Q: The target is a CBS domain containing membrane protein from Desulfatibacillum: MKITAKDVMSKEFETISLDAPVMEAVERILKGKVRESGFRTISLMVTDSMGRLAGVISMLDILYHVRPPFFNYMADNAGMDMDDVSLYIDRFKGLSVKHVMTIQTSGAYPEENILPLIDQMVRKKVRRLPVLEDGILVGVVYITEVYRKICQEWLGAEL

The starting design is a 65-residue minibinder: HDRRDRDDRDDRDFDDRLNDILFDMIEKFIPLLTKYYFTPTKKNHKKALKVYRKTYRFMKKYNID

Backbone model:
Amino acid sequence: MKITAKDVMSKEFETISLDAPVMEAVERILKGKVRESGFRTISLMVTDSMGRLAGVISMLDILYHVRPPFFNYMADNAGMDMDDVSLYIDRFKGLSVKHVMTIQTSGAYPEENILPLIDQMVRKKVRRLPVLEDGILVGVVYITEVYRKICQEWLGAEL
Amino acid sequence: HDRRDRDDRDDRDFDDRLNDILFDMIEKFIPLLTKYYFTPTKKNHKKALKVYRKTYRFMKKYNID
């Protein structure tokens, strides 16, 4: 097998600390860089101080935590006030990435061949697969880039 | 993920729907690619290539990342 996770992974992934403010994640995602493939990065890999993968944070994670159906009810039974909503949003802005992120500490090994990699991504319907070396994030496999590379290799496809 | 027409997408956000569509396209592509790999005729190549290009255009249109 000639193609491995290391051969297809991108090193253009963006990272953010577990302890960073959520608002930093918002800004980084909104300003996500366009990778060489032409696709915009729309999630950040969350790492600890040693560079170990702890999770992923995307706009979906953030949007989930700004929808407050129960906190308004629990916070004020007299009815919702715009000042009460602003106070809750201010509390949200005080959160760290680790409180909002999707926890994820597993991924592909760099030497894993492309067939098990494709099978894993398709079965789990995952668009992004971290590549880890002893827990350290060394790359990300993006389904769009895998799809393109496989088709170029086996079909001779041009875009 | 279910290919039947009774899909409950009205309870999902837009990103979940895009992801379902993406992986439906990939799942349809895989057997065509496999058939070309083991039986590499011009017909099988054209079928696989057509689905590849449709899927890739979808990926670019919606920035599937």

Where do they meet?

A: The binder's two helices and tail cover a largely hydrophobic target surface including Phe39, Val122, Tyr147, Cys151 and Leu155, bordered by the basic Arg35, Lys125 and Arg127. All structures and binding effects here are computed, so however plausible, they remain unmeasured.

Q: What comes of swapping the binder's aspartate 7 to proline, phenylalanine 23 to methionine and isoleucine 64 to phenylalanine?

A: Predicted binding is reduced. In the first helix, Met23 loses the ring's contacts with the target's Val126 and Ile143, suggesting a poorer fit. The binder's Asp65 also loses its salt bridge to target Arg35. Position 7 stays off the interface.

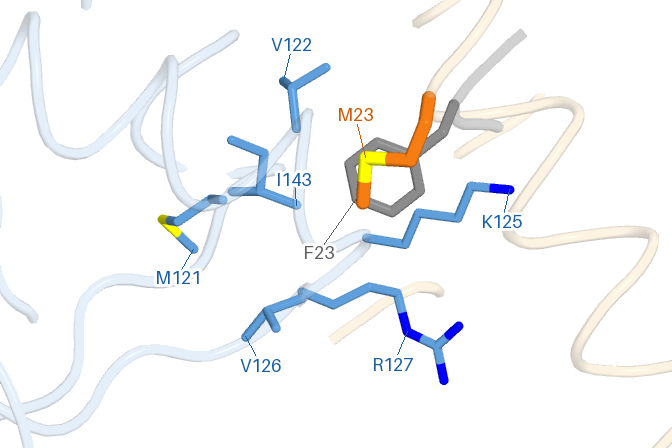
Phenylalanine 23 to methionine, with the old side chain gray, the new one orange, and target residues including Val126 and Ile143 blue. The close-ups each come from a single predicted structure, whose polar contacts are dashed; a bond that most other predictions lack is treated as absent in the text.

Q: And aspartate 16 to glutamate, tyrosine 52 to alanine and isoleucine 64 to phenylalanine?

A: This variant is predicted to improve binding and becomes the parent sequence. Ala52, in the second helix, sheds the tyrosine's packing but keeps its backbone hydrogen bond to the target's Tyr147, which binder Tyr56 now reaches. In the tail, Phe64 gains a backbone hydrogen bond to target Thr144, while Glu16 makes no steady contact. A smaller residue 52 may let the helix settle, though no swap is isolated.

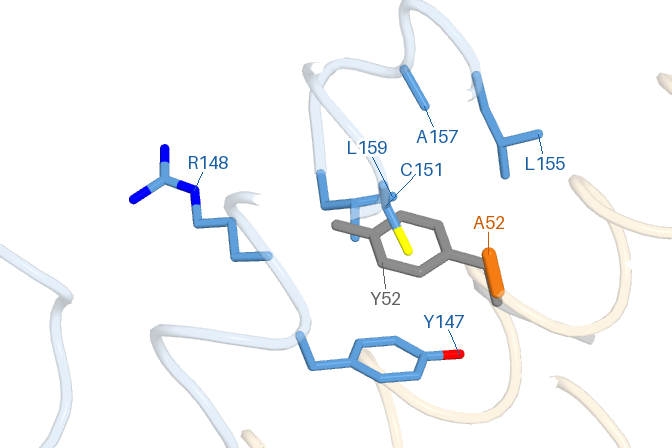
Tyrosine 52 to alanine, near the target's Tyr147 and Cys151.

Q: What about aspartate 2 to leucine, tyrosine 56 to phenylalanine and lysine 60 to glutamate?

A: Together they are predicted to impair binding. Phe56 keeps the tyrosine's partners and Leu2 has none. Glu60 is the likelier cause: it loses the lysine's hydrogen bond to the target's Gly38 backbone and only grazes Phe39.

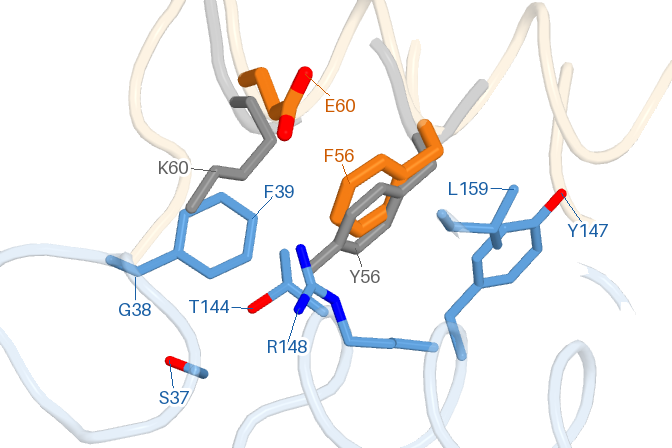
Tyrosine 56 to phenylalanine and lysine 60 to glutamate, beside the target's Gly38, Phe39 and Tyr147.

Q: How do isoleucine 26 to phenylalanine, glutamate 27 to serine and leucine 49 to methionine fare?

A: They are predicted to diminish binding. Phe26 reaches the target's Ile143 and Met49 its Leu155, but binder Phe23 loses Ile143, and Ser27 gives up target Val122. The new ring may simply displace its neighbour.

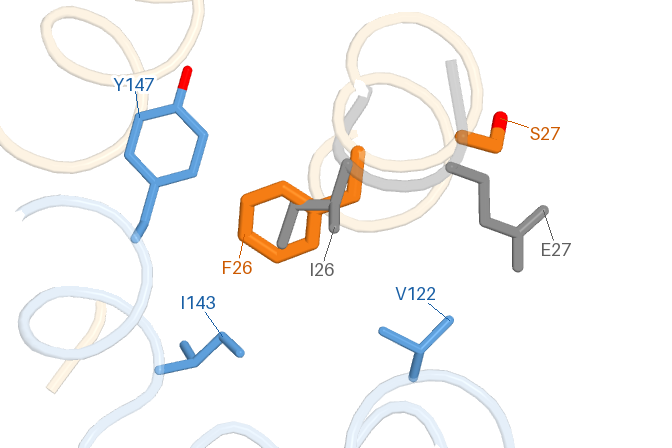
Isoleucine 26 to phenylalanine and glutamate 27 to serine, near the target's Val122, Ile143 and Tyr147.

Q: Suppose we swap alanine 52 to serine and tyrosine 56 to tryptophan?

A: Predicted binding is improved, and both swaps enter the parent sequence. Ser52 keeps the backbone hydrogen bond and adds contact with the target's Cys151. Trp56 meets the same target residues as tyrosine, Phe39, Tyr147, Arg148 and Leu159, and its broader ring plausibly covers them better.

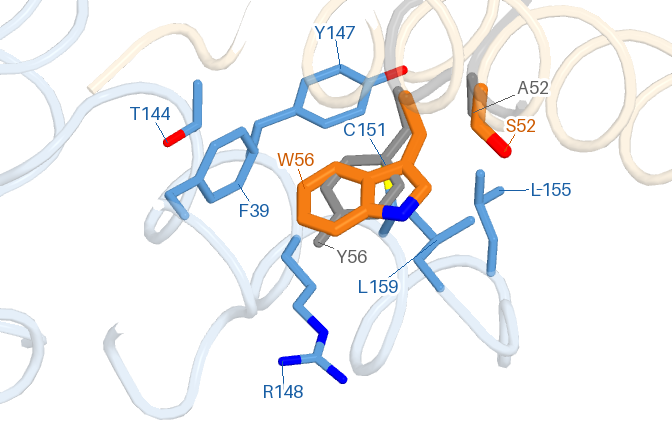
Alanine 52 to serine and tyrosine 56 to tryptophan, by the target's Phe39, Tyr147 and Cys151.

Q: What of aspartate 7 to proline, tyrosine 37 to leucine and serine 52 to alanine?

A: The variant is predicted to impair binding. Ala52 only brushes the target's Tyr147 and Cys151, without the backbone hydrogen bond, and binder Trp56 loses Tyr147 too. Leu37 still meets target Trp154 and Pro7 stays clear, though either could contribute.

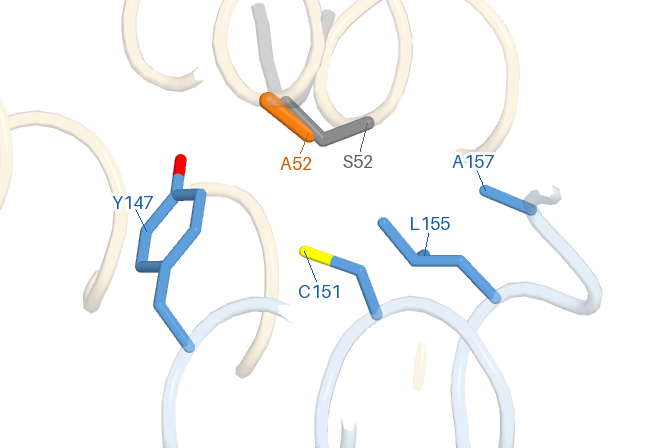
Serine 52 to alanine, facing the target's Tyr147 and Cys151.

Q: And glutamate 27 to aspartate with tyrosine 37 to leucine?

A: Predicted binding is reduced. The shorter Asp27 scarcely reaches the target's Val122. Leu37, late in the first helix, retains target Trp154, but may match that flat ring less well than tyrosine does.

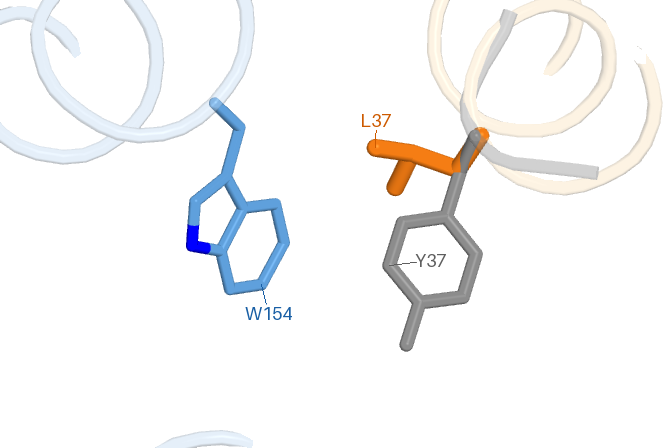
Tyrosine 37 to leucine, against the target's Trp154.

Q: What happens with aspartate 8 to serine, phenylalanine 23 to methionine and phenylalanine 64 to tyrosine?

A: Predicted binding is greatly reduced. Ser8 loses a salt bridge to the target's Arg67, and Met23 again misses Val126 and Ile143. Tyr64 lacks the backbone hydrogen bond to target Thr144, while binder Asn63 releases target Arg40. The first helix and tail both appear to loosen.

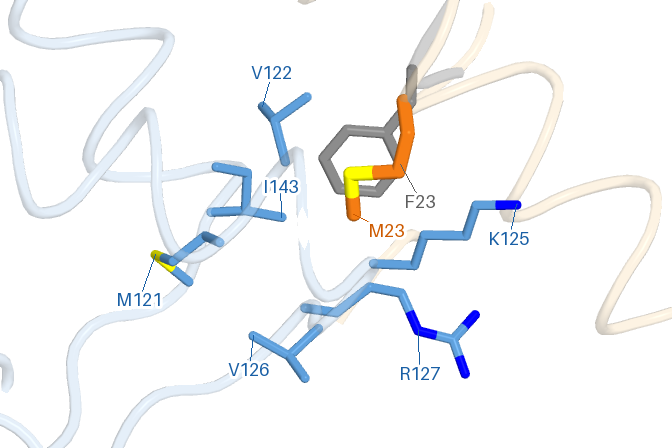
Phenylalanine 23 to methionine, among the target's Val122, Val126 and Ile143.

Q: How about aspartate 10 to threonine and aspartate 13 to glutamate?

A: Predicted binding is essentially unchanged, and the parent sequence stays. Neither first-helix position holds a steady target contact before or after, which probably explains the tolerance.

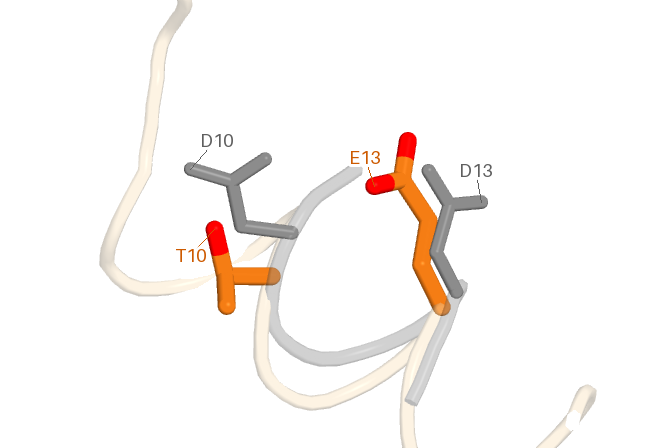
Aspartate 10 to threonine and aspartate 13 to glutamate, with no target residue close enough to draw.

Q: What about arginine 3 to tyrosine, aspartate 8 to asparagine and phenylalanine 23 to asparagine?

A: These swaps are predicted to impair binding severely, and the variant cannot be placed reliably. In the parent sequence, Arg3 skims the target, Asp8 pairs with its Arg67, and Phe23 nestles against its Val122, Val126 and Ile143. Small, polar asparagine probably suits that greasy patch poorly.

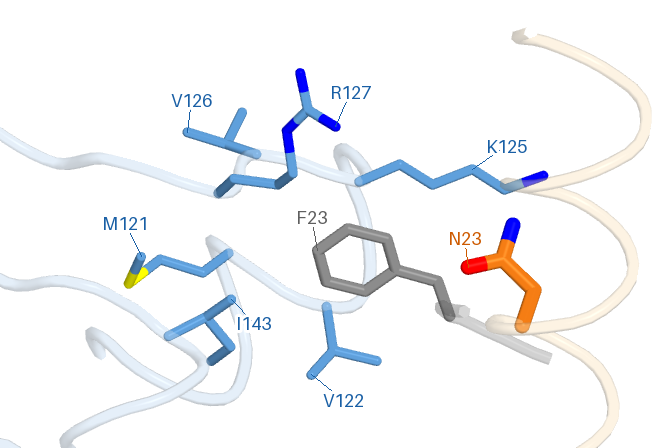
Phenylalanine 23 to asparagine, laid onto the parent sequence's pose near the target's Val122, Val126 and Ile143.

Q: And asparagine 19 to glutamine, lysine 60 to tryptophan and phenylalanine 64 to asparagine?

A: They are predicted to diminish binding sharply. Gln19 still hydrogen bonds to the target's Lys125 backbone. Trp60 lies against the target loop but loses the lysine's hydrogen bonds to the Ser37 and Gly38 backbone. Asn64 hardly meets target Arg127 and lets go of Thr144. Either loss could loosen this end of the binder.

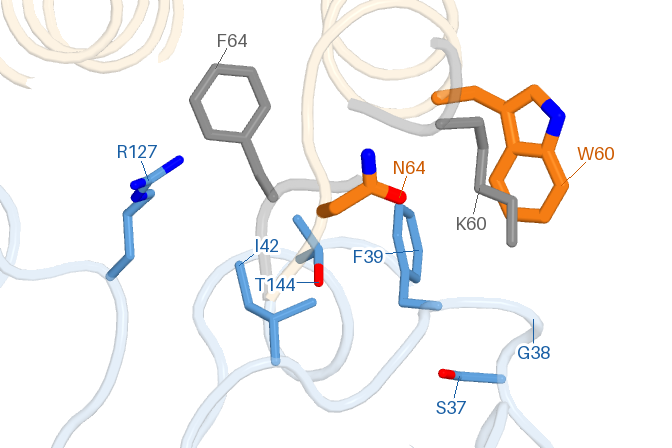
Lysine 60 to tryptophan and phenylalanine 64 to asparagine, near the target's Gly38, Phe39 and Arg127.

Q: What do aspartate 7 to tyrosine, phenylalanine 29 to valine and tryptophan 56 to aspartate do?

A: Predicted binding is reduced. Val29 falls short of the target's Cys151 and Leu155. Asp56 gains a salt bridge to target Arg148 but abandons Phe39 and Tyr147, and Tyr7 adds no contact. The charge pair seemingly cannot replace the lost aromatic packing.

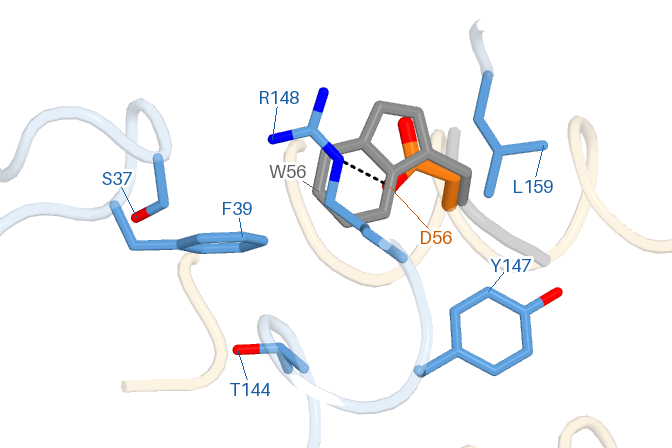
Tryptophan 56 to aspartate, beside the target's Phe39, Tyr147 and Arg148.

Q: What of aspartate 11 to proline with glutamate 27 to aspartate?

A: This pair leaves predicted binding about unchanged and is not kept. Pro11 trades a salt bridge with the target's Arg67 for contact with its Leu63 and Tyr64. Asp27 again only grazes target Val122, which hints that Leu37 was the costlier swap in their earlier pairing.

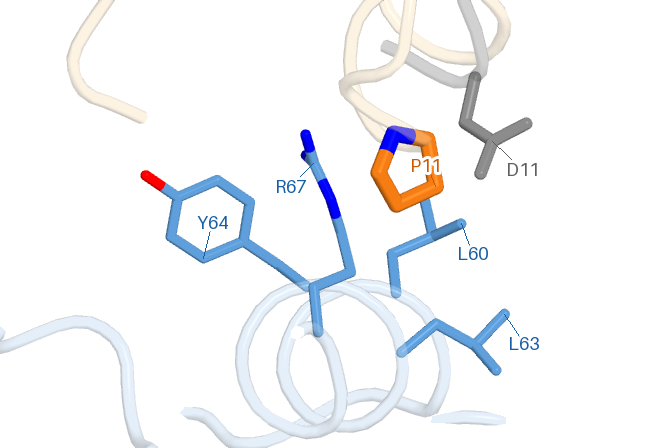
Aspartate 11 to proline, near the target's Leu63, Tyr64 and Arg67.

Q: How do alanine 48 to leucine, valine 51 to alanine and lysine 60 to histidine fare?

A: Predicted binding is strongly reduced. His60 loses the hydrogen bonds to the target loop, while position 51 stays marginal. Leu48 still meets target Leu155, but its bulk may push neighbours away: binder Tyr36 loses that leucine, His45 its hydrogen bond there, and Tyr37 the adjacent Trp154.

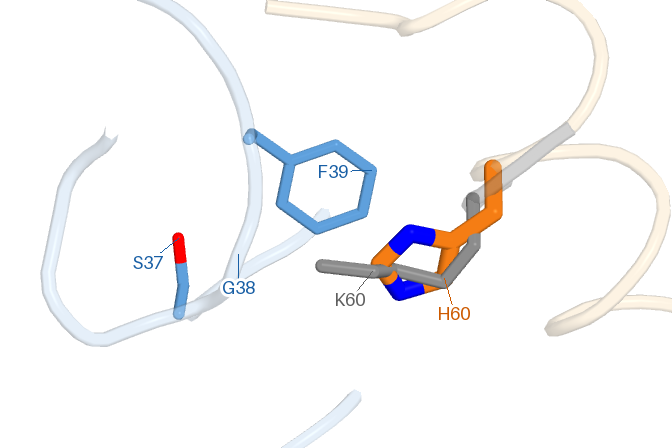
Lysine 60 to histidine, by the target's Ser37, Gly38 and Phe39.

Q: And phenylalanine 23 to isoleucine, phenylalanine 29 to isoleucine and aspartate 65 to leucine?

A: The variant is predicted to impair binding greatly, with no trustworthy placement on the target. Both interface rings are gone, and leucine cannot reproduce the terminal aspartate's salt bridge to target Arg35 or its side-chain hydrogen bonding around Ser43. Their separate effects are unknown.

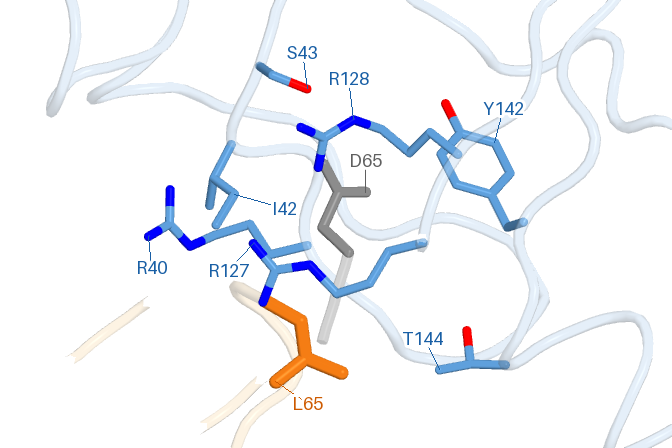
Aspartate 65 to leucine, laid onto the parent sequence's pose near the target's Ile42, Ser43 and Arg128.

Q: What about aspartate 8 to alanine, serine 52 to glutamate and lysine 60 to glutamine?

A: These are predicted to diminish binding substantially. Ala8 touches the target's Arg67 without a salt bridge, and Gln60 loses the loop hydrogen bonds. Glu52 adds packing against target Tyr147 and Leu155, but puts a charge in hydrophobic surroundings, probably at a cost.

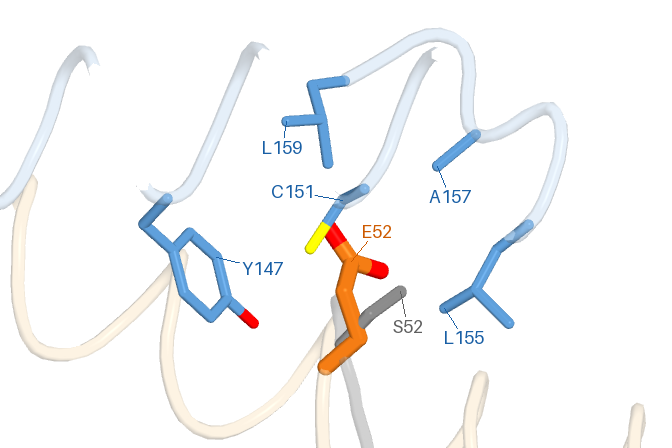
Serine 52 to glutamate, among the target's Tyr147, Cys151 and Leu155.

Q: Suppose we swap arginine 4 to aspartate, aspartate 8 to glycine and phenylalanine 64 to methionine?

A: Predicted binding is roughly unchanged, so the parent sequence stands. Position 4 has no steady partner. Gly8 drops the salt bridge to the target's Arg67, and Met64 the hydrogen bond to Thr144, so neither seems essential. Methionine preserves nonpolar contact with target Arg127, which may suffice.

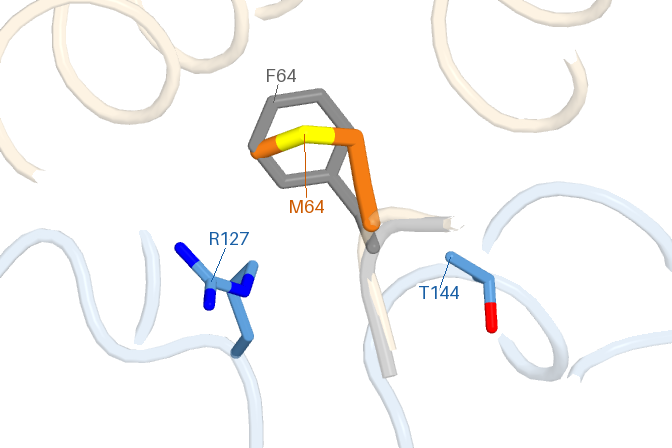
Phenylalanine 64 to methionine, near the target's Arg127 and Thr144.

Q: And aspartate 2 to asparagine with arginine 12 to glutamate?

A: Predicted binding is effectively unchanged, and neither swap is kept. Position 2 remains free, and position 12 only skims the target's Tyr64 with either charge, so both seem peripheral.

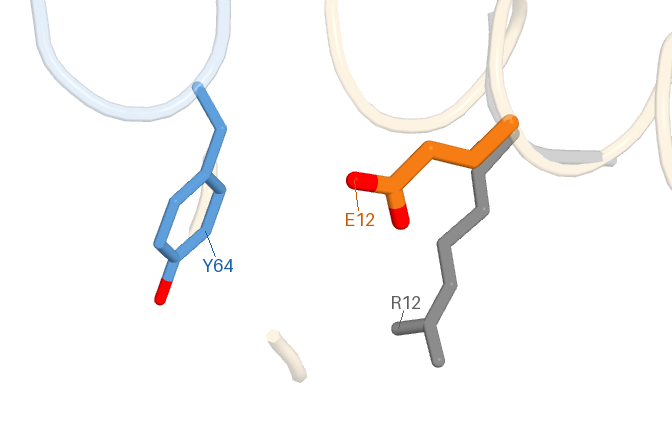
Arginine 12 to glutamate, beside the target's Tyr64.

Q: Which design comes out best overall?

A: The one carrying Glu16, Ser52, Trp56 and Phe64: HDRRDRDDRDDRDFDERLNDILFDMIEKFIPLLTKYYFTPTKKNHKKALKVSRKTWRFMKKYNFD

Its predicted binding is greatly improved over the start, and its modelled interface is confident.

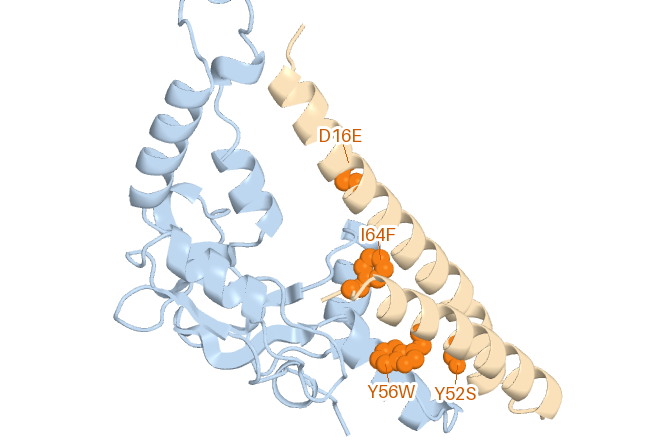
The whole final complex, with the target pale blue, the binder pale orange, and side chains that differ from the start as orange spheres.

Q: What does this target want from a binder?

A: With the caution that swaps always come in groups, the predictions favor aromatic side chains on its hydrophobic patches: binder Phe23 against target Val122, Val126 and Ile143, Phe29 against Cys151 and Leu155, Tyr37 against Trp154, and Trp56 against Phe39 and Tyr147. Between these, they favor small residues at binder positions 48 and 52.

Toward the tail, they favor Lys60 for hydrogen bonding to the target's loop backbone, phenylalanine or methionine at 64 against target Arg127, and an acidic residue 65 facing target Arg35. Much of the binder's N-terminal stretch appears tolerant.

They argue against shrinking the interface rings, crowding positions 26 and 48, putting an acid at 52 or 56, and replacing Lys60, a swap found only in variants with reduced predicted binding.